The target is the helix-turn-helix type 11 domain-containing protein of Secundilactobacillus kimchicus.

Target sequence: MDLAVLKCLHVGATSKVTMKELKLRTQMSQRAIYDAIEVLRASGIPIMASRQGNNGGYFIAETENEKQAGIAQYKKQIATEQRNLKALQQAELSGWQMALEDDKTSQKPKIIVAVDQASDEEEIS

Starting nanobody, numbered sequentially along the chain: EVQLVESGGGLVQAGESLRLSCAASGSTSDILMMGWYRQPPGKQREGVAAIYLYDQITYAESVKGRFAISKANAKNTVYLQMNSLRPEDTAVYYCKVALDGRQYWGQGTQVTVSS

This is the structural model for those sequences.
Amino acid sequence: MDLAVLKCLHVGATSKVTMKELKLRTQMSQRAIYDAIEVLRASGIPIMASRQGNNGGYFIAETENEKQAGIAQYKKQIATEQRNLKALQQAELSGWQMALEDDKTSQKPKIIVAVDQASDEEEIS
Amino acid sequence: EVQLVESGGGLVQAGESLRLSCAASGSTSDILMMGWYRQPPGKQREGVAAIYLYDQITYAESVKGRFAISKANAKNTVYLQMNSLRPEDTAVYYCKVALDGRQYWGQGTQVTVSS
């Protein structure tokens, strides 16, 4: 476990450390810093991010208010992603499927069974 | 894995002090945080104090100035000095240790503060 990120963090929302500062002090890439924070959070350490225009700031939450504010921000992101996933699950492929429909032969699978099914008889070739 | 042994709970009068301790043993080479939580009667568990590997310390607002957390790294032991105790501090107190993607909890020790 890379502990360099934990060493840089401070307690309280007024003592944030930016991603830029973390990169300079740890000599780690942004991806490596994200990975370290994820492991620290999985260990139960309440590392919160505040949203900023260019870079996020990180701190160890001290109060329940700080913790709840950081969690609320994260919950909104999750809700948005859940809505996007649902939209993808319900998306129609009609345009793309129509463009890929093979018209060169009468081998197209037909909805023969749906039209005149009588038994579990025919498996179309 | 990690074993936690808590001690120091009991019954005291309001205004008195208690000191809780929690010793961690086993695979403890990278303890990231040691802390104390409490569950008052009929209420949800709440954080009390935590000390992190590089001596960052948190306190619940209700205990600031009265409680002090400390650790003995050589013994993998965390302490909670609880001064000026109030009946509202009555709870089961739990030790928690965070290490390497895992969290461990003690079984709890009862603290009762009578008025």

All structures and binding effects described here are computed predictions, not measurements.

## Step 1: positions 32 and 96

Predicted binding drops given L to D at position 32 and K to L at position 96. In the binder, CDR1 residue L32 rests against target M1, L6 and I45, while CDR3 residue K96 grazes target G44. The variant has no reliable pose, possibly because aspartate brings charge into a nonpolar patch, though neither replacement is isolated.

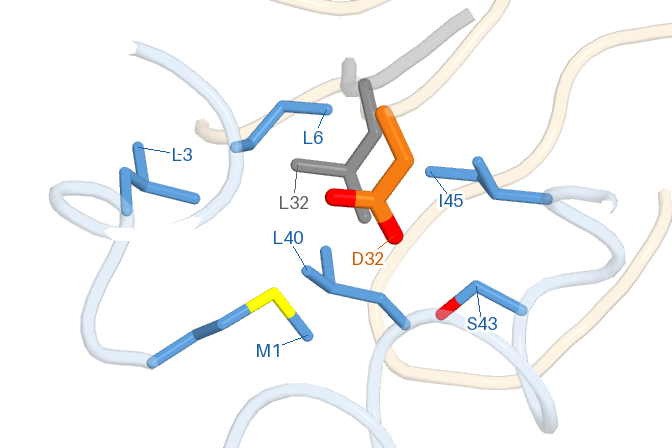
L to D at position 32, overlaid on the earlier pose near target M1, L6 and I45, with the old side chain gray, the new one orange and target residues blue. The close-ups each come from a single predicted structure, whose polar contacts are dashed; the text counts only contacts that most of the models share.

## Step 2: positions 32 and 99

With L to T at position 32 and L to K at position 99, binding is predicted to be looser than the incumbent's. Threonine offers target M1, L6 and I45 less nonpolar surface, and lysine adds charge where CDR3 skims target S43. Either could matter, and the variant cannot be placed confidently.

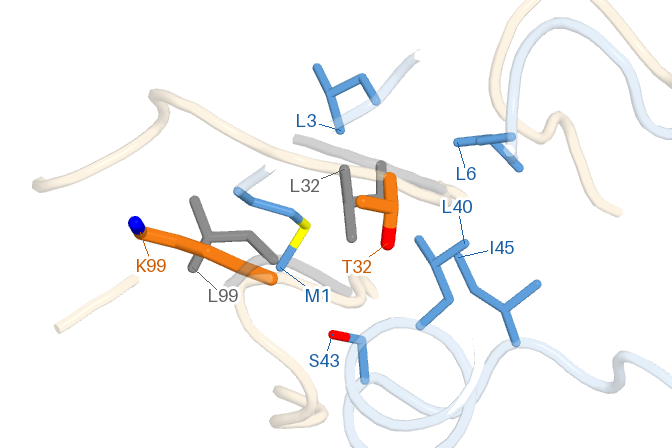
L to T at position 32 and L to K at position 99, overlaid on the earlier pose near target L6, S43 and I45.

## Step 3: position 52

The computed effect of Y to L at position 52 is a decrease in binding. The CDR2 tyrosine lies against target I45, P46 and I60. Leucine yields no dependable pose, suggesting that this surface prefers a broad ring.

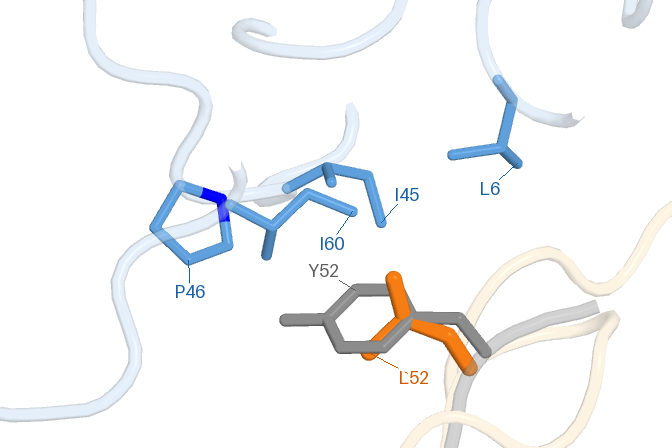
Y to L at position 52, with target I45, P46 and I60.

## Step 4: position 101

For G to P at position 101, modelled association is disfavored relative to the incumbent. The CDR3 glycine makes a backbone hydrogen bond to target S43. Proline restricts the backbone and lacks an amide hydrogen, which may disrupt that bond, although its pose is uncertain.

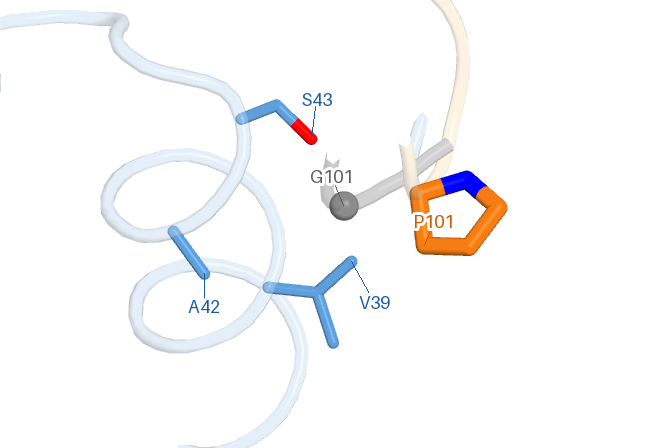
G to P at position 101, with target V39, A42 and S43.

## Step 5: position 98

With A to L at position 98, the binder is predicted to bind more tightly and becomes the incumbent. This CDR3 residue's contact shifts from target S43 to G44, where the larger side chain may fill space better. Binder L32 loses target L6, however, and binder G101 and Q103 lose their hydrogen bond and packing, respectively, with target S43, so contacts explain the gain only partly.

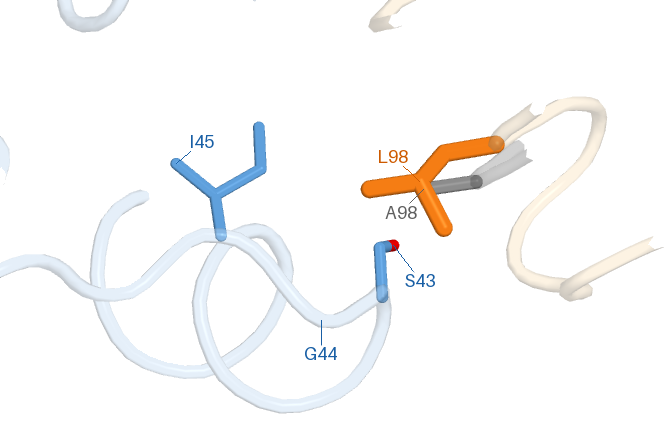
A to L at position 98, with target S43, G44 and I45.

## Step 6: position 56

The variant with Q to E at position 56 is expected to lose much affinity. The CDR2 glutamine hydrogen-bonds to the backbone of target L6 and L9. Glutamate is similarly shaped but charged and unable to donate hydrogen bonds, which may explain why no credible pose emerges.

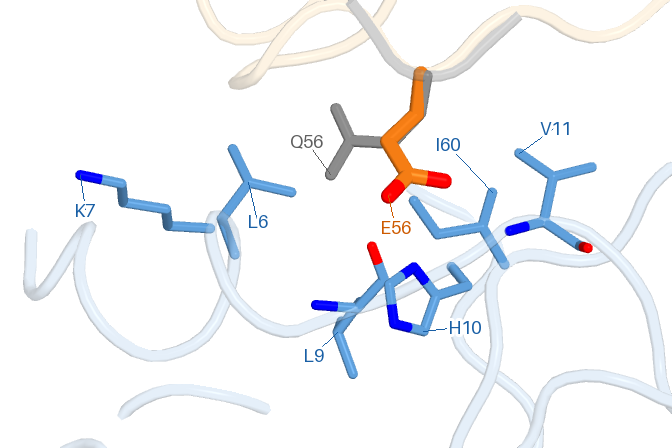
Q to E at position 56, overlaid on the earlier pose near target L6, L9 and I60.

## Step 7: position 53

Predicted binding drops sharply given L to N at position 53. The CDR2 leucine only brushes target L3 and L6, and the variant has no settled pose. A polar amide may suit those leucines poorly, but such light contact does not explain so large a loss.

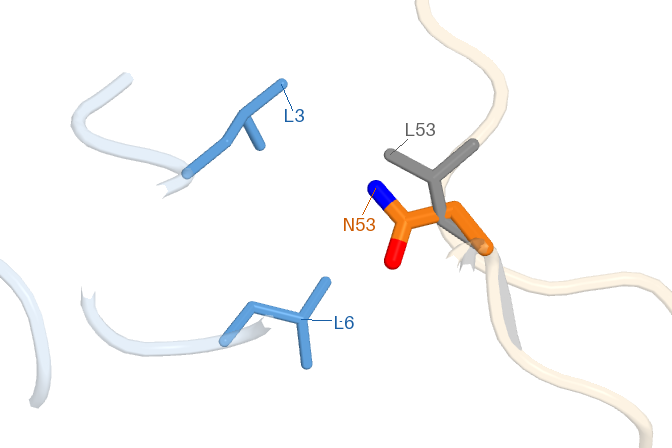
L to N at position 53, overlaid on the earlier pose near target L3 and L6.

## Step 8: positions 52 and 98

Combining Y to D at position 52 with L to S at position 98 gives far looser predicted binding. In the incumbent, Y52 covers target I45 and I60, and L98 meets target G44. Both replacements are smaller and polar and probably sacrifice packing, though no reliable pose shows this.

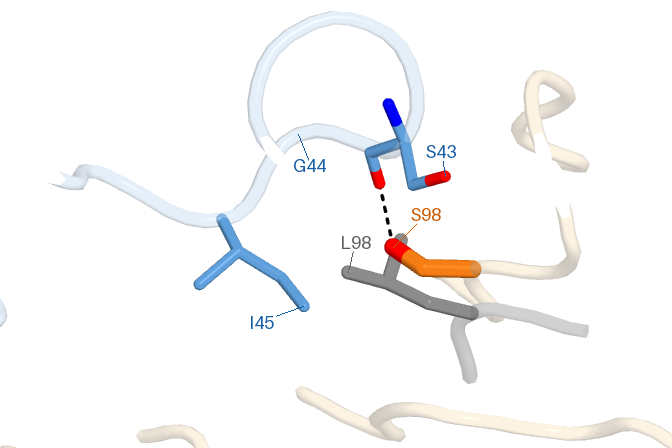
L to S at position 98, with target S43, G44 and I45.

## Step 9: position 54

The computed effect of Y to D at position 54 is a large decrease in binding. The CDR2 tyrosine leans on L6 and K7 in a target helix. Aspartate leaves the pose unresolved, and any attraction to the lysine apparently cannot make up for the ring.

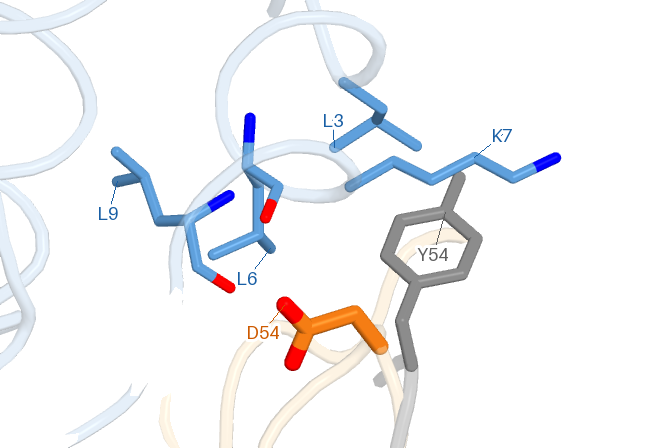
Y to D at position 54, overlaid on the earlier pose near target L3, L6 and K7.

## Step 10: positions 56 and 58

For Q to N at position 56 with T to V at position 58, modelled association is strongly disfavored. The shorter asparagine may not reach the backbone of target L6 and L9, while valine removes a CDR2 hydroxyl beside target V11 and E62. The pose is uncertain, and the effects cannot be separated.

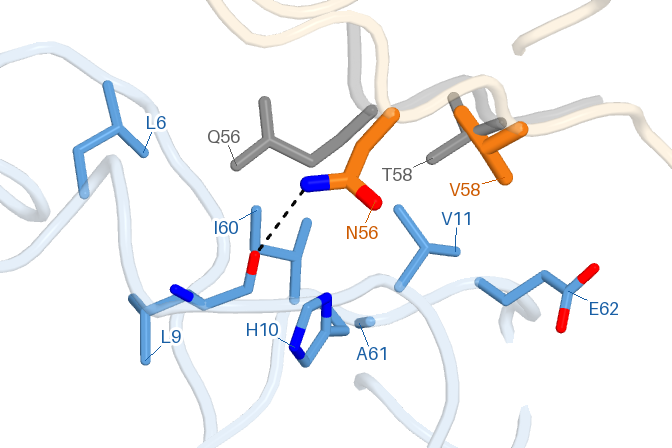
Q to N at position 56 and T to V at position 58, with target L6, L9, V11 and E62.

## Step 11: position 54

With Y to L at position 54, the binder is predicted to bind much less tightly. Tyrosine's contact with target L6 and K7 gives way to an ill-defined pose, suggesting that nonpolar character alone is insufficient here.

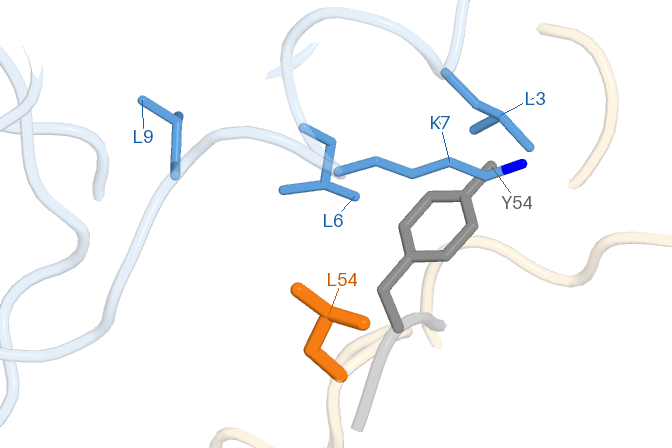
Y to L at position 54, with target L3, L6 and K7.

## Step 12: positions 54 and 59

The variant with Y to R at position 54 and Y to F at position 59 is expected to lose much affinity, and it lacks a trustworthy pose. Arginine may be repelled by target K7. Binder Y59, in CDR2, hydrogen-bonds to target E62 through its backbone, which phenylalanine could in principle preserve, but that replacement is not tested alone.

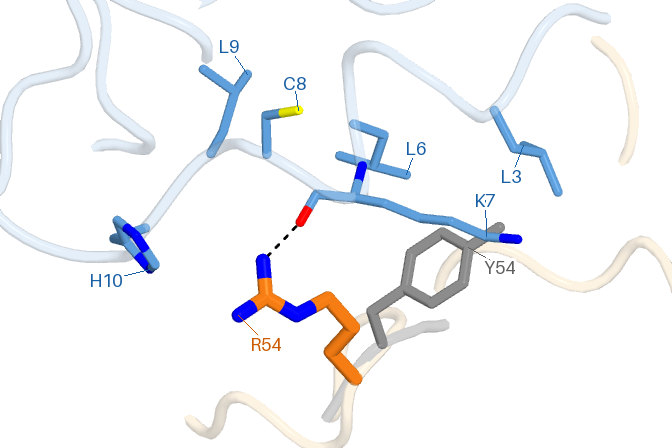
Y to R at position 54, with target L3, L6 and K7.

## Step 13: position 58

Predicted binding rises given T to A at position 58, and the replacement is carried forward. Alanine keeps contact with target V11 but not E62, and binder Q56 loses contact with target I60. A small side chain may fit more easily, though the contacts offer no clear explanation.

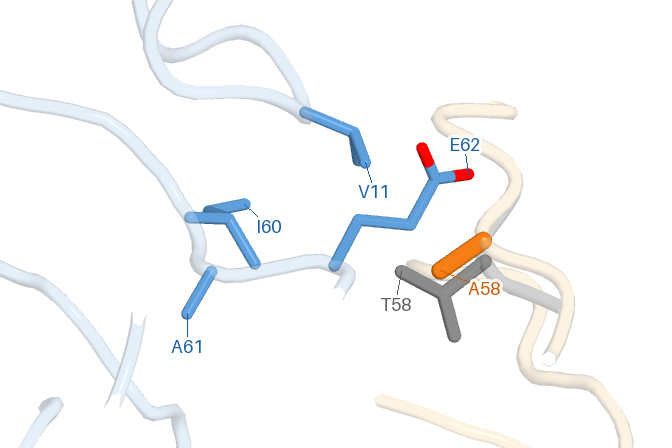
T to A at position 58, with target V11, I60 and E62.

## Step 14: positions 100 and 101

Combining D to F at position 100 with G to L at position 101 gives tighter predicted binding, and both CDR3 replacements join the incumbent. Binder D100 has no steady contact, whereas F100 reaches target D2, L3 and V39. Binder G101 only grazes target A42 and S43, whereas L101 rests on the former and makes a backbone hydrogen bond to the latter. Together, these additions plausibly outweigh binder L32's lost contact with target M1.

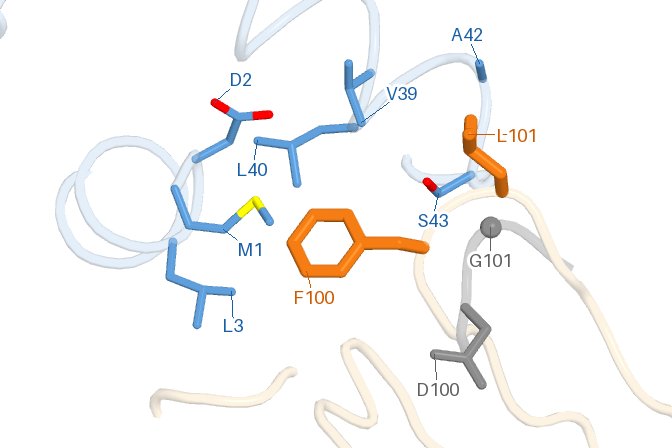
D to F at position 100 and G to L at position 101, with target D2, L3, V39, A42 and S43.

## Step 15: position 54

The computed effect of Y to V at position 54 is a decrease in binding. Tyrosine spans target L3, L6 and K7, but valine reaches only K7. Binder L32 and L53 gain contact with target L6, and binder Y52 with target V11, apparently without compensating for the ring.

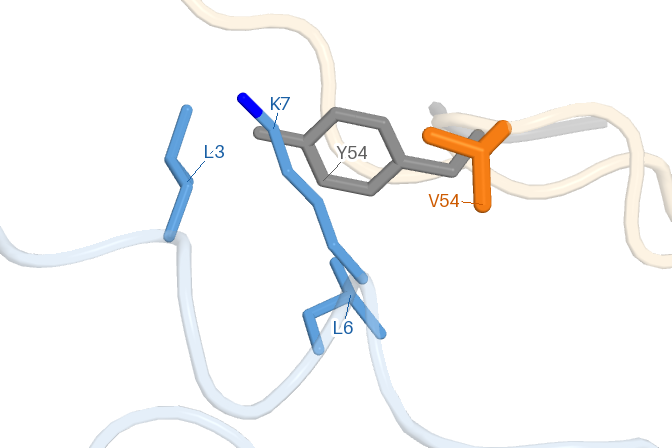
Y to V at position 54, with target L3, L6 and K7.

## Step 16: position 32

For L to Y at position 32, modelled association is strongly disfavored relative to the incumbent. Leucine sits against target I45, while the variant finds no convincing pose. Tyrosine may be too bulky, or its hydroxyl too polar, for this site.

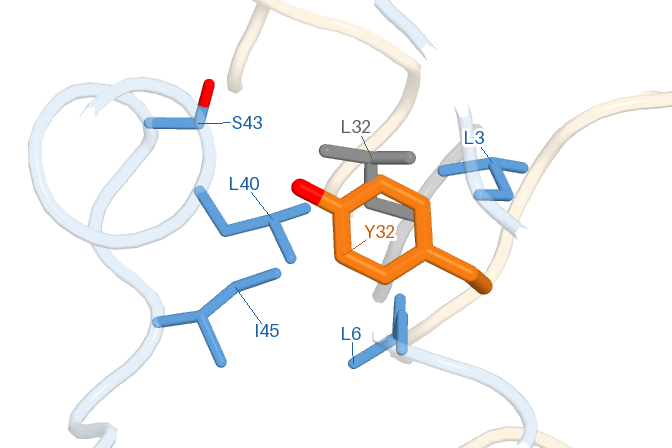
L to Y at position 32, with target L6, L40 and I45.

## Step 17: positions 54 and 100

With Y to W at position 54 and F to T at position 100, the binder is predicted to bind much less tightly. Tryptophan keeps target K7 but loses L3 and L6, and threonine merely skims target D2, V39 and S43. Lost packing at either position could be responsible, despite new contacts from binder L32 to target L6 and binder Y52 to target V11.

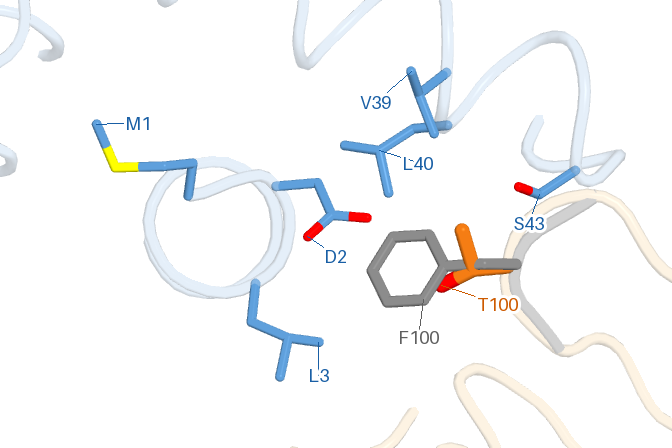
F to T at position 100, with target D2, L3, V39 and S43.

## Final design and target preferences

The best design is the incumbent from step 14: EVQLVESGGGLVQAGESLRLSCAASGSTSDILMMGWYRQPPGKQREGVAAIYLYDQIAYAESVKGRFAISKANAKNTVYLQMNSLRPEDTAVYYCKVLLFLRQYWGQGTQVTVSS

It carries T to A at position 58, A to L at position 98, D to F at position 100 and G to L at position 101. Its predicted binding is far better than the starting design's, with moderate confidence in the interface.

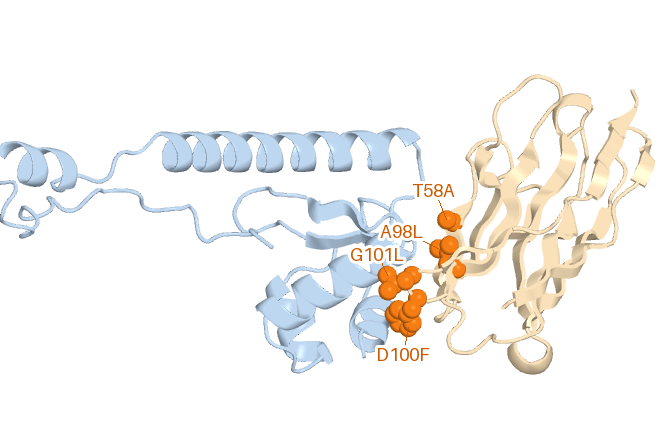
The final complex, with the target pale blue, the binder pale orange and side chains that differ from the start as orange spheres.

The predictions favor largely nonpolar packing supported by backbone hydrogen bonds. In CDR3, they favor large nonpolar side chains: L98 against target S43, G44 and I45, and the pair F100 and L101 against the target helices at D2, L3, V39 and A42, with a backbone bond to target S43.

Elsewhere, they favor keeping binder L32 on target I45, L53 on target L3, Y52 on target I45 and I60, and Y54 across target L3, L6 and K7. The neutral amide of binder Q56 suits the backbone of target L6 and L9. Small A58 in the binder fits beside target V11 and, in the final model, E62, which also makes a hydrogen bond with the backbone of binder Y59 and a salt bridge with the binder's framework residue K64.

In the binder, the predictions disfavor tyrosine at 32, leucine at 52, asparagine at 53, glutamate at 56, proline at 101, and every tested variant that gives up the tyrosine at 54.